# Side-chain replacements in a minibinder against ADGRV1

The target was the Calx-beta domain of human adhesion G-protein coupled receptor V1 (ADGRV1).

Target sequence: ILVTIAASDHAHGVFEFSPESLFVSGTEPEDGYSTVTLNVIRHHGTLSPVTLHWNIDSDPDGDLAFTSGNITFEIGQTSANITVEILPDEDPELDKAFSVSVL

Starting binder: SKRIVLRRRKFRVTIAYDPEEDIVTMELADKNESRSMKVKKSELSKALRRVDEVIAFKLGRKAEKVYDVKSIEEAAEFLRRRGFEVIEESN

Here is the predicted structure of the unmutated complex.
């Protein structure tokens, strides 16, 4: 599975996905779920806590356990992870791409 | 709208129903992260199974089968039998 990532500016800093998070591959497991971890980096404005809302607009095949969520950066925190849970799929041969946005 | 909040150890699950849109929102939260889904009420059993699969995996346990669940009250009862405690309920 390929994850294509789009990031947006936030009023309490500038946020972007780390380079390692721009192209993440995972396999769909037979008997559980797998996780993809997307690292988000906060530039500037680290003197306050901030909560980012993430969203995946399209999951037409129902491969994702959740399609939105929140992550919170504490004071001074410059890195946080979005955890995406991928459900087992009976048609595993095709790579799928999901666009993750942050608001 | 109706809302039920449940907790087990570090996990918190919120189940909310909007009768105007016929949509159930399920949110799973721990520590500094949360995630959610929105489903039509007719898909509630499937959604609850997805939530339980993630929780069971994180607790190192096997997921249980989800039977026909038709309301958020029934979904909360399923989670209560899984060891969750209802900590908030609103109408």
């Amino acid at each position: 599975i390929l994850v294509t990532i789009a990031a947006s500016d936030h009023a309490h800093g500038v946020f972007e996905f780390s380079p390692e998070s721009l192209f993440v591959s995972g396999t769909e497991p037979e008997d559980g779920y797998s996780t993809v971890t997307l690292n988000v980096i906060r530039h500037h404005g680290t003197l306050s806590p901030v909560t980012l809302h993430w969203n995946i607009d399209s999951d037409p095949d129902g491969d994702l356990a959740f399609t939105s969520g929140n992550i919170t950066f504490e004071i001074g925190q410059t890195s946080a992870n979005i955890t995406v849970e991928i459900l087992p799929d009976e048609d595993p041969e095709l790579d799928k791409a999901f666009s993750v946005s942050v608001l | 709208s109706k809302r039920i909040v449940l907790r087990r150890r570090k996990f918190r699950v919120t189940i909310a129903y909007d009768p105007e849109e016929d949509i159930v929102t399920m949110e799973l939260a721990d520590k500094n992260e949360s995630r959610s889904m929105k489903v039509k009420k007719s898909e509630l059993s499937k959604a609850l199974r997805r939530v339980d699969e993630v929780i069971a995996f994180k607790l190192g346990r096997k997921a249980e089968k989800v039977y026909d669940v038709k309301s958020i009250e029934e979904a909360a009862e399923f989670l209560r039998r899984r060891g969750f405690e209802v900590i908030e309920e609103s109408n």

All structures and shifts in binding were computed, and none was checked by experiment.

## Candidate 1: M37→R

M37, on the binder's fourth strand, lay against target F66. With arginine there, the candidate scored about level with the start, which remained the running best. R37 formed a salt bridge with target D59 and a hydrogen bond to the target's L64 backbone. Lost packing and lost bonds to target T72 and T83 may have offset these gains.

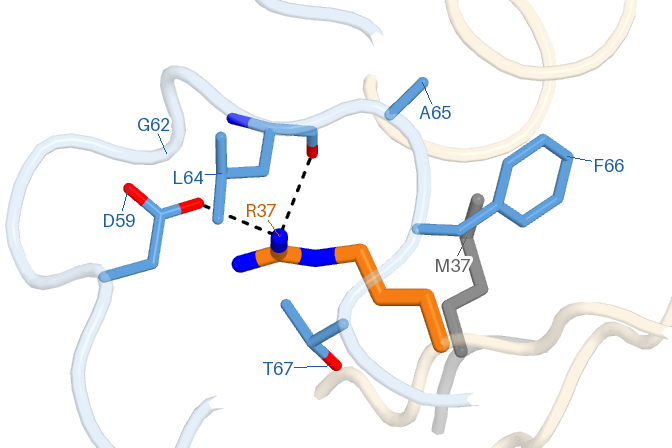
M37→R near target D59, L64 and F66, with the old side chain gray, the new one orange and target residues blue. Each close-up shows one of several predicted models, with close polar atoms joined by dashes; the text follows the consensus of the predictions, so the two can differ.

## Candidate 2: S36→Q, E53→I, F57→V

Binder S36 paired backbones with target T67 and S68 and made a further hydrogen bond to S68. On the binder's first helix, E53 grazed target Y33 and L87, while F57 rested on Y33. Predicted binding hardly changed, and the replacements were not kept. No reliable pose emerged to explain the result.

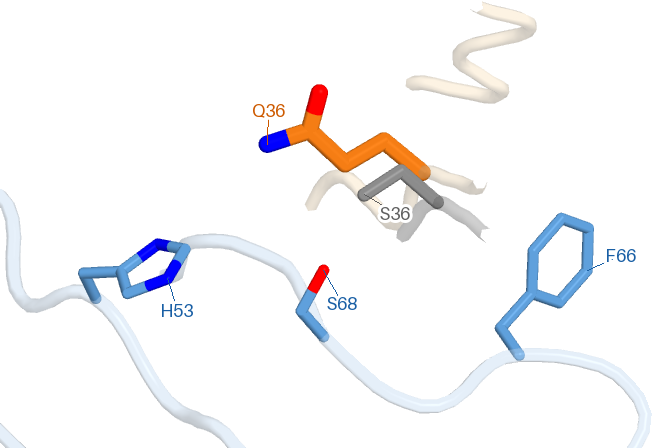
S36→Q beside target H53, F66 and S68.

## Candidate 3: N32→R, F57→P

The binder's loop residue N32 paired backbones with target T72 and hydrogen-bonded to target E74; F57 touched target Y33. This candidate scored below the running best. Its placement was uncertain, but proline may have distorted the helix, or arginine may have fitted the loop poorly.

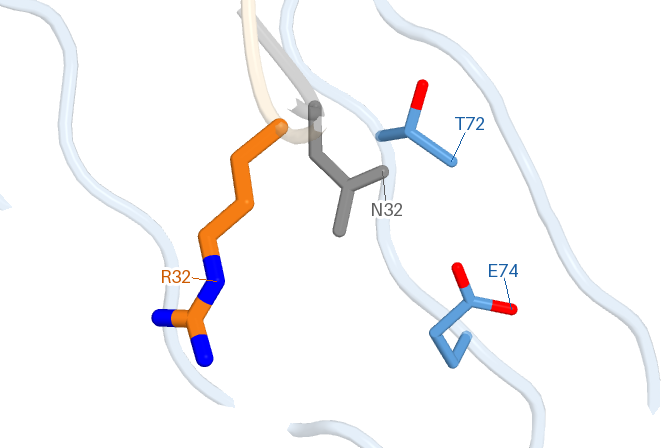
N32→R beside target T72 and E74.

## Candidate 4: A47→Q, E88→S

Neither A47, on the binder's first helix, nor E88, on its fifth strand, touched the target consistently. The candidate was predicted to bind more tightly and became the running best. Q47 hydrogen-bonded to the backbone of target A65, and binder M37 added packing against target T67. As S88 made no steady contact, glutamine's longer polar reach seemed the likelier cause, though neither replacement was tested alone.

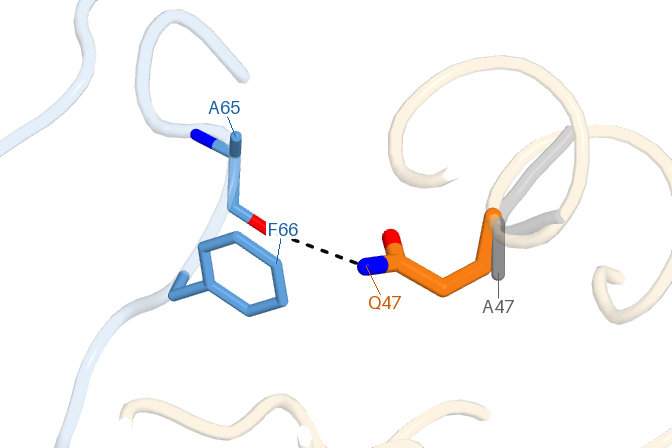
A47→Q near target A65 and F66.

## Candidate 5: V54→F

V54, on the binder's first helix, sat among target Y33, F66 and E85. Phenylalanine there scored far below the running best. No dependable pose was obtained, but a space suited to compact valine probably could not accommodate an aromatic ring.

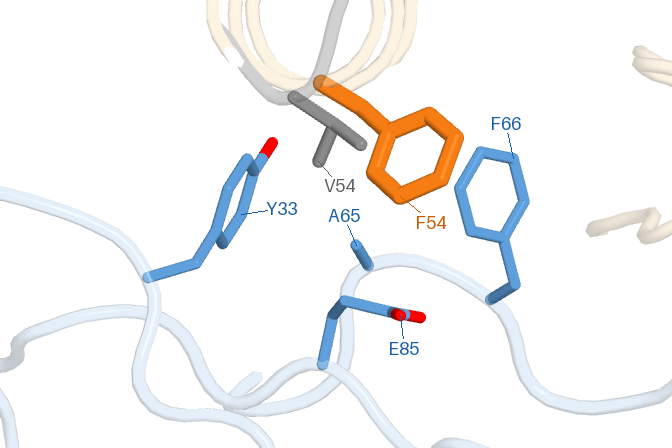
V54→F among target Y33, F66 and E85.

## Candidate 6: S36→L, V54→W, K58→R

Binder S36 paired with target T67 and S68, V54 lay against target Y33, F66 and E85, and K58, one helical turn along, formed a salt bridge with E85. The candidate was predicted to bind far more weakly, and its pose was unresolved. Crowding at position 54 would fit the phenylalanine result, although the other replacements may have contributed.

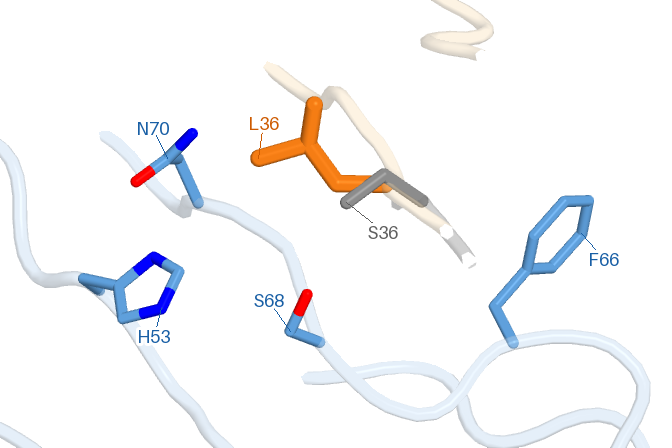
S36→L near target H53, F66, S68 and N70.

## Candidate 7: K58→E

This replacement reversed the charge of binder K58, the partner of target E85. It scored below the running best. E58 put one carboxylate near another, so exchanging attraction for repulsion was the likely cost. Binder E33 also lost its packing against target T83.

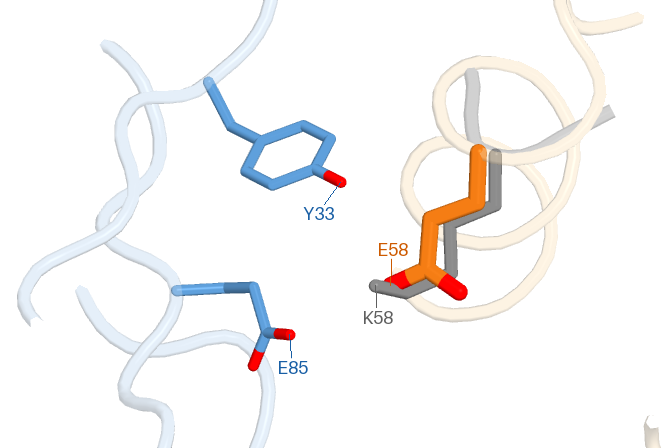
K58→E beside target Y33 and E85.

## Candidate 8: L28→A, K58→E

The same reversal opposite target E85 came with a shortening of L28, which reached target F66 from the binder's third strand. The candidate scored far below the running best and could not be placed reliably. The drop exceeded that for K58→E alone, suggesting that leucine's hydrophobic contact mattered.

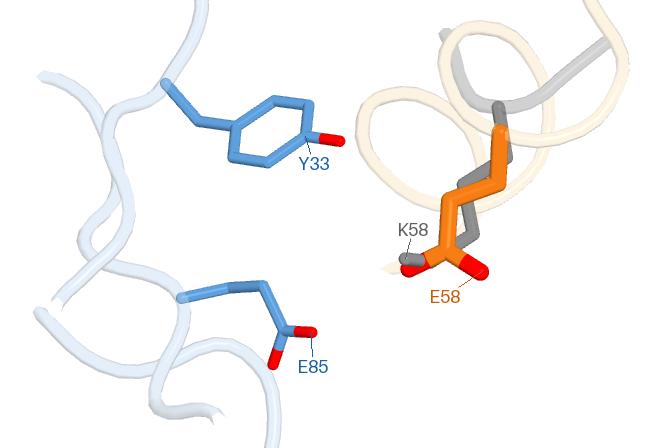
K58→E with target Y33 and E85.

## Candidate 9: M37→S

Binder M37 lay against target F66 and T67. With serine, the binder was predicted to bind slightly more weakly. S37 still met F66 but no longer reached T67. New packing elsewhere, against target W54, G62 and L87, may have softened the loss.

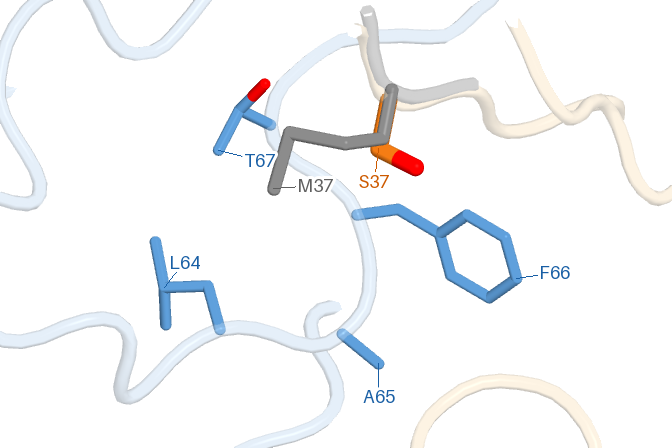
M37→S near target F66 and T67.

## Candidate 10: M37→V

Valine next replaced binder M37 over target F66 and T67. The candidate probably scored below the running best. V37 kept only F66, and hydrogen bonds to target T72 and T83 disappeared elsewhere. Together with serine, this hinted that the position needed reach more than hydrophobicity alone.

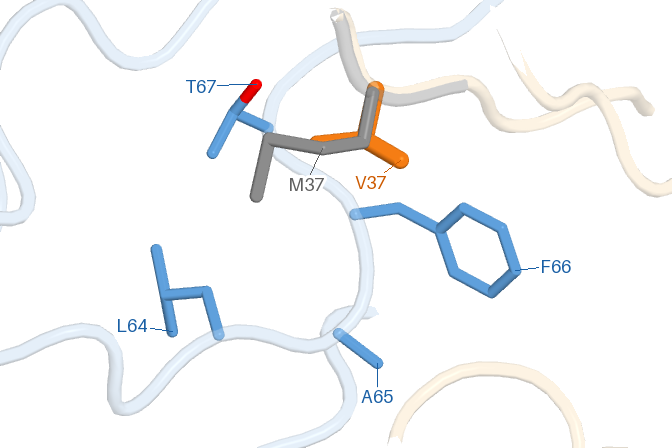
M37→V near target F66 and T67.

## Candidate 11: R35→F, M37→I, R50→Y

Binder R35 touched target F66 and formed a salt bridge with target E85, while M37 covered target F66 and T67. Binder R50 bonded to the target's G62 backbone and leaned on its L87. Predicted binding was far weaker, with no trustworthy pose. Removing two arginines from near an acidic surface may have hurt, but the three effects could not be separated.

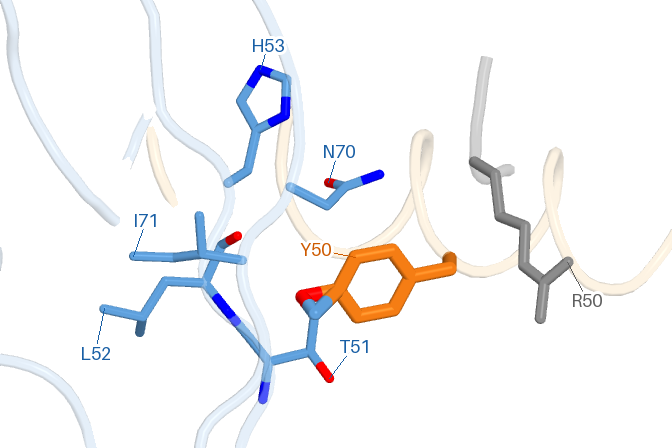
R50→Y, with the old binder overlaid on the new pose, near target T51, L52, H53, N70 and I71.

## Candidate 12: R35→N

R35, on the binder's fourth strand, lay against target F66 and paired its charge with target E85. Asparagine scored above the running best and was carried forward. N35 kept the F66 contact and hydrogen-bonded to the target's T83 backbone. Binder N32 gained a bond to target E74, while S36 lost one to target S68. The salt bridge was apparently dispensable, perhaps because binder K58 already served E85.

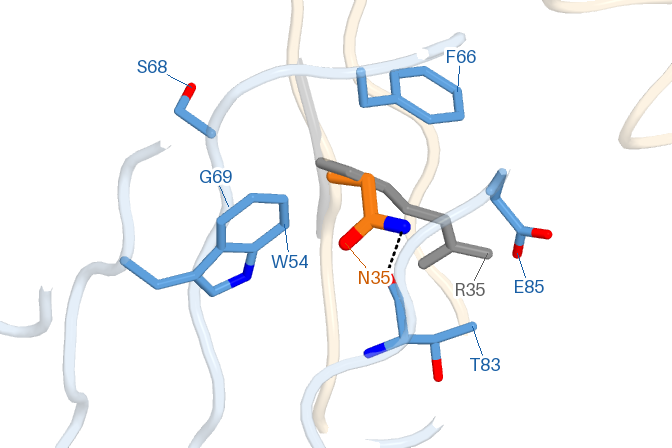
R35→N among target F66, T83 and E85.

## Candidate 13: M26→I, N35→P, E53→Y

M26, on the binder's third strand, only brushed target F66, as E53 did target Y33 and L87; N35 contacted target F66 and T83. The combination probably scored below the running best. Y53 spread over target Y33, L87 and P88, and I26 remained marginal. P35 lost the T83 bond, which, with reduced contacts at binder N32 and V54, may have outweighed the added packing.

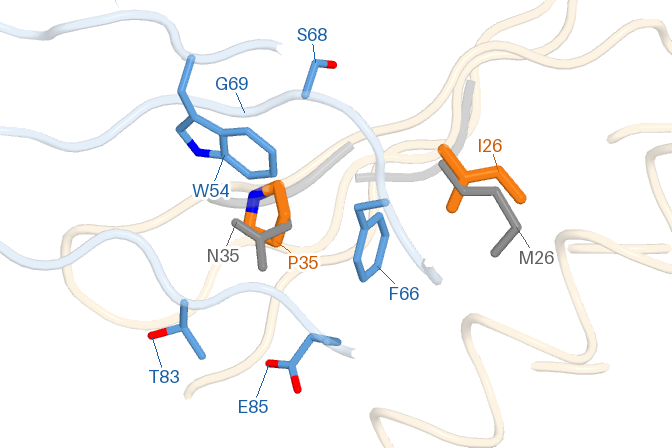
N35→P and M26→I near target F66, T83 and E85.

## Candidate 14: N35→P, E53→Y, F57→R

Binder N35 contacted target F66 and T83, E53 skimmed target Y33 and L87, and F57 rested on Y33. The candidate scored about even with the running best and was not kept. P35 retained F66, Y53 met target Y33 and P88, and R57 kept Y33 while forming a salt bridge with target D31. That charge pair possibly compensated for the missing T83 bond.

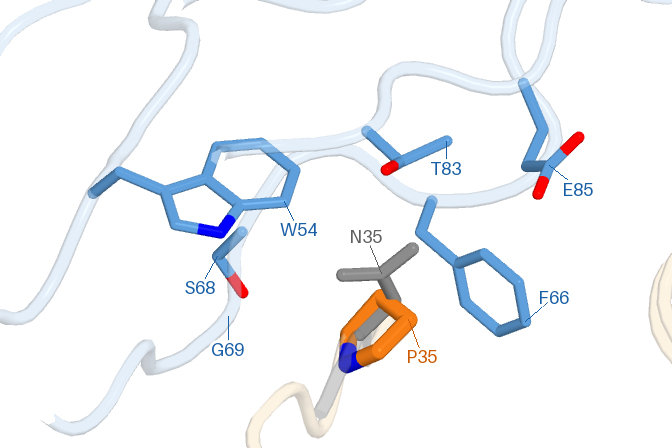
N35→P among target W54, F66 and T83.

## Candidate 15: M37→R, F57→R, K58→R

Binder M37 touched target F66 and T67, F57 touched target Y33, and K58 paired with target E85. With three arginines, the candidate was predicted to bind far more tightly and became the running best.

R37 preserved methionine's packing and added a salt bridge to target D59 and a bond to the target's L64 backbone. R57 and R58 kept their predecessors' partners, while binder N35 lost its bond to target T83. Arginine's long stem and charged tip plausibly suited a surface mixing aromatic and acidic residues. No single replacement could be credited, however, and M37→R alone had been neutral in the starting design, where it lacked that packing.

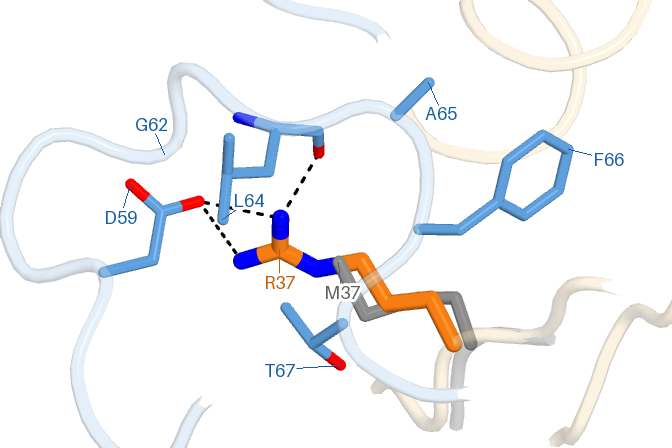
M37→R among target D59, L64, F66 and T67.

## Candidate 16: R37→L, E53→V

Binder R37 engaged target D59, L64, F66 and T67, and E53 now rested on target Y33. This pair scored far below the running best. V53 still met Y33, and L37 still covered F66 and T67, which pointed to arginine's lost salt bridge and hydrogen bond as the likeliest cause.

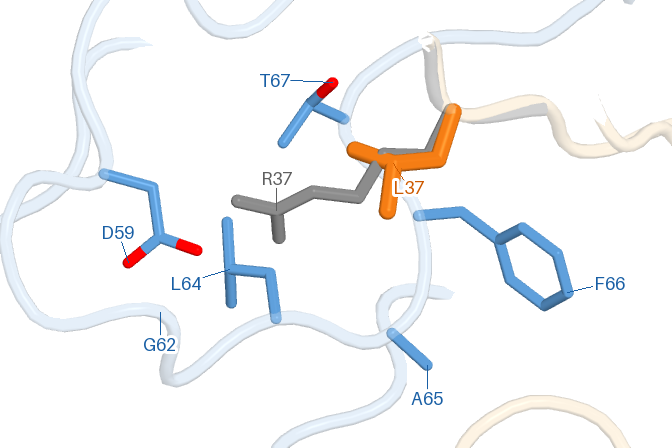
R37→L near target D59, L64, F66 and T67.

## Candidate 17: R37→V, E53→Y

The replacements again involved binder R37, spanning target D59, L64, F66 and T67, and E53, against target Y33. The candidate was predicted to bind more weakly. V37 retained only F66, while Y53 touched target Y33 and L87. The tyrosine's extra packing apparently could not make up for the arginine's contacts.

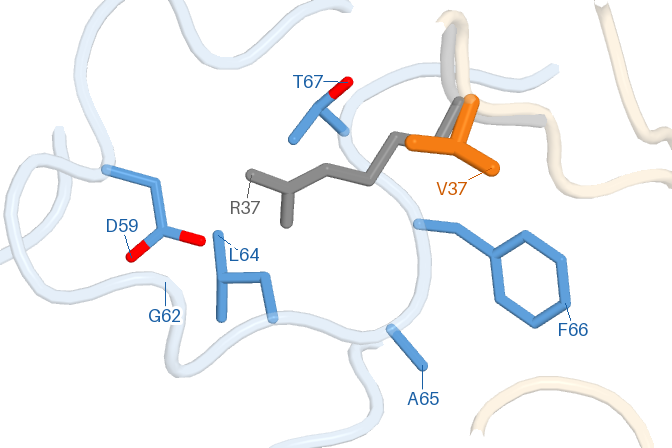
R37→V near target D59, L64 and F66.

## Candidate 18: N32→I, N35→S, R58→T

Binder N32 bonded to target T72 and E74, N35 touched target F66, and R58 paired with target E85. The result scored below the running best. S35 kept F66, but I32 made only glancing contacts and T58 no steady ones. Binder E33 also lost contacts with target I71 and T83. Losses in both the loop and the helix probably contributed.

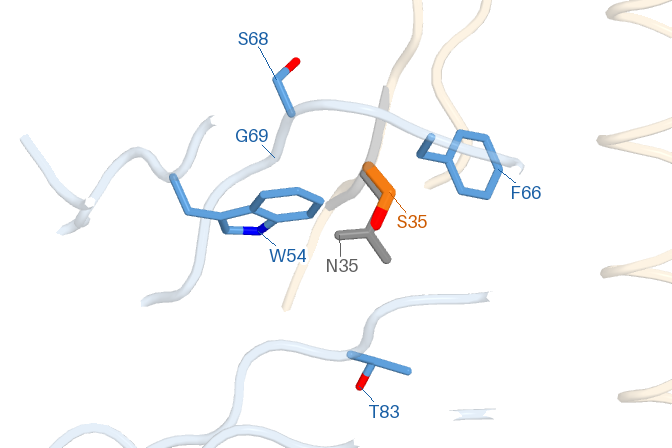
N35→S among target W54, F66 and T83.

## The final design

Candidate 15 was the best overall and was predicted to bind far more tightly than the start. It carried R35→N, M37→R, A47→Q, F57→R, K58→R and E88→S.

Final binder: SKRIVLRRRKFRVTIAYDPEEDIVTMELADKNESNSRKVKKSELSKQLRRVDEVIARRLGRKAEKVYDVKSIEEAAEFLRRRGFEVISESN

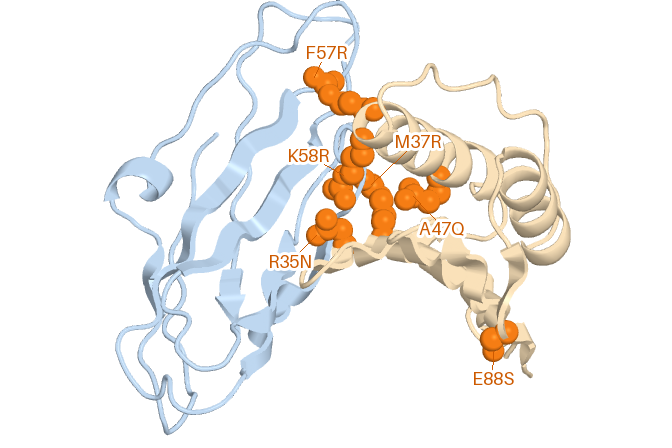
The final complex, with the target pale blue, the binder pale orange and side chains differing from the start as orange spheres.

## What the predictions favored

The modelled interface centered on target F66, surrounded by binder L28, N35, R37, V51 and V54. Alongside it, binder positions 32, 34 and 36 paired backbones with the target strand running from T67 to T72.

In the binder, the predictions favored leucine at 28 and compact valine at 54. Around that core, they favored long, positive side chains: at 37 to pack while reaching target D59, and at 58 to meet target E85. Asparagine was preferred to arginine at 35. Q47, bonding to target A65, and R57, lying on target Y33, each belonged to a favored combination.

The changes to avoid were aromatic bulk at 54, negative charge at 58 and shorter side chains at 37. Combined replacements also argued, less directly, against alanine at 28, proline at 57, and giving up the polar contacts of N32 or R50.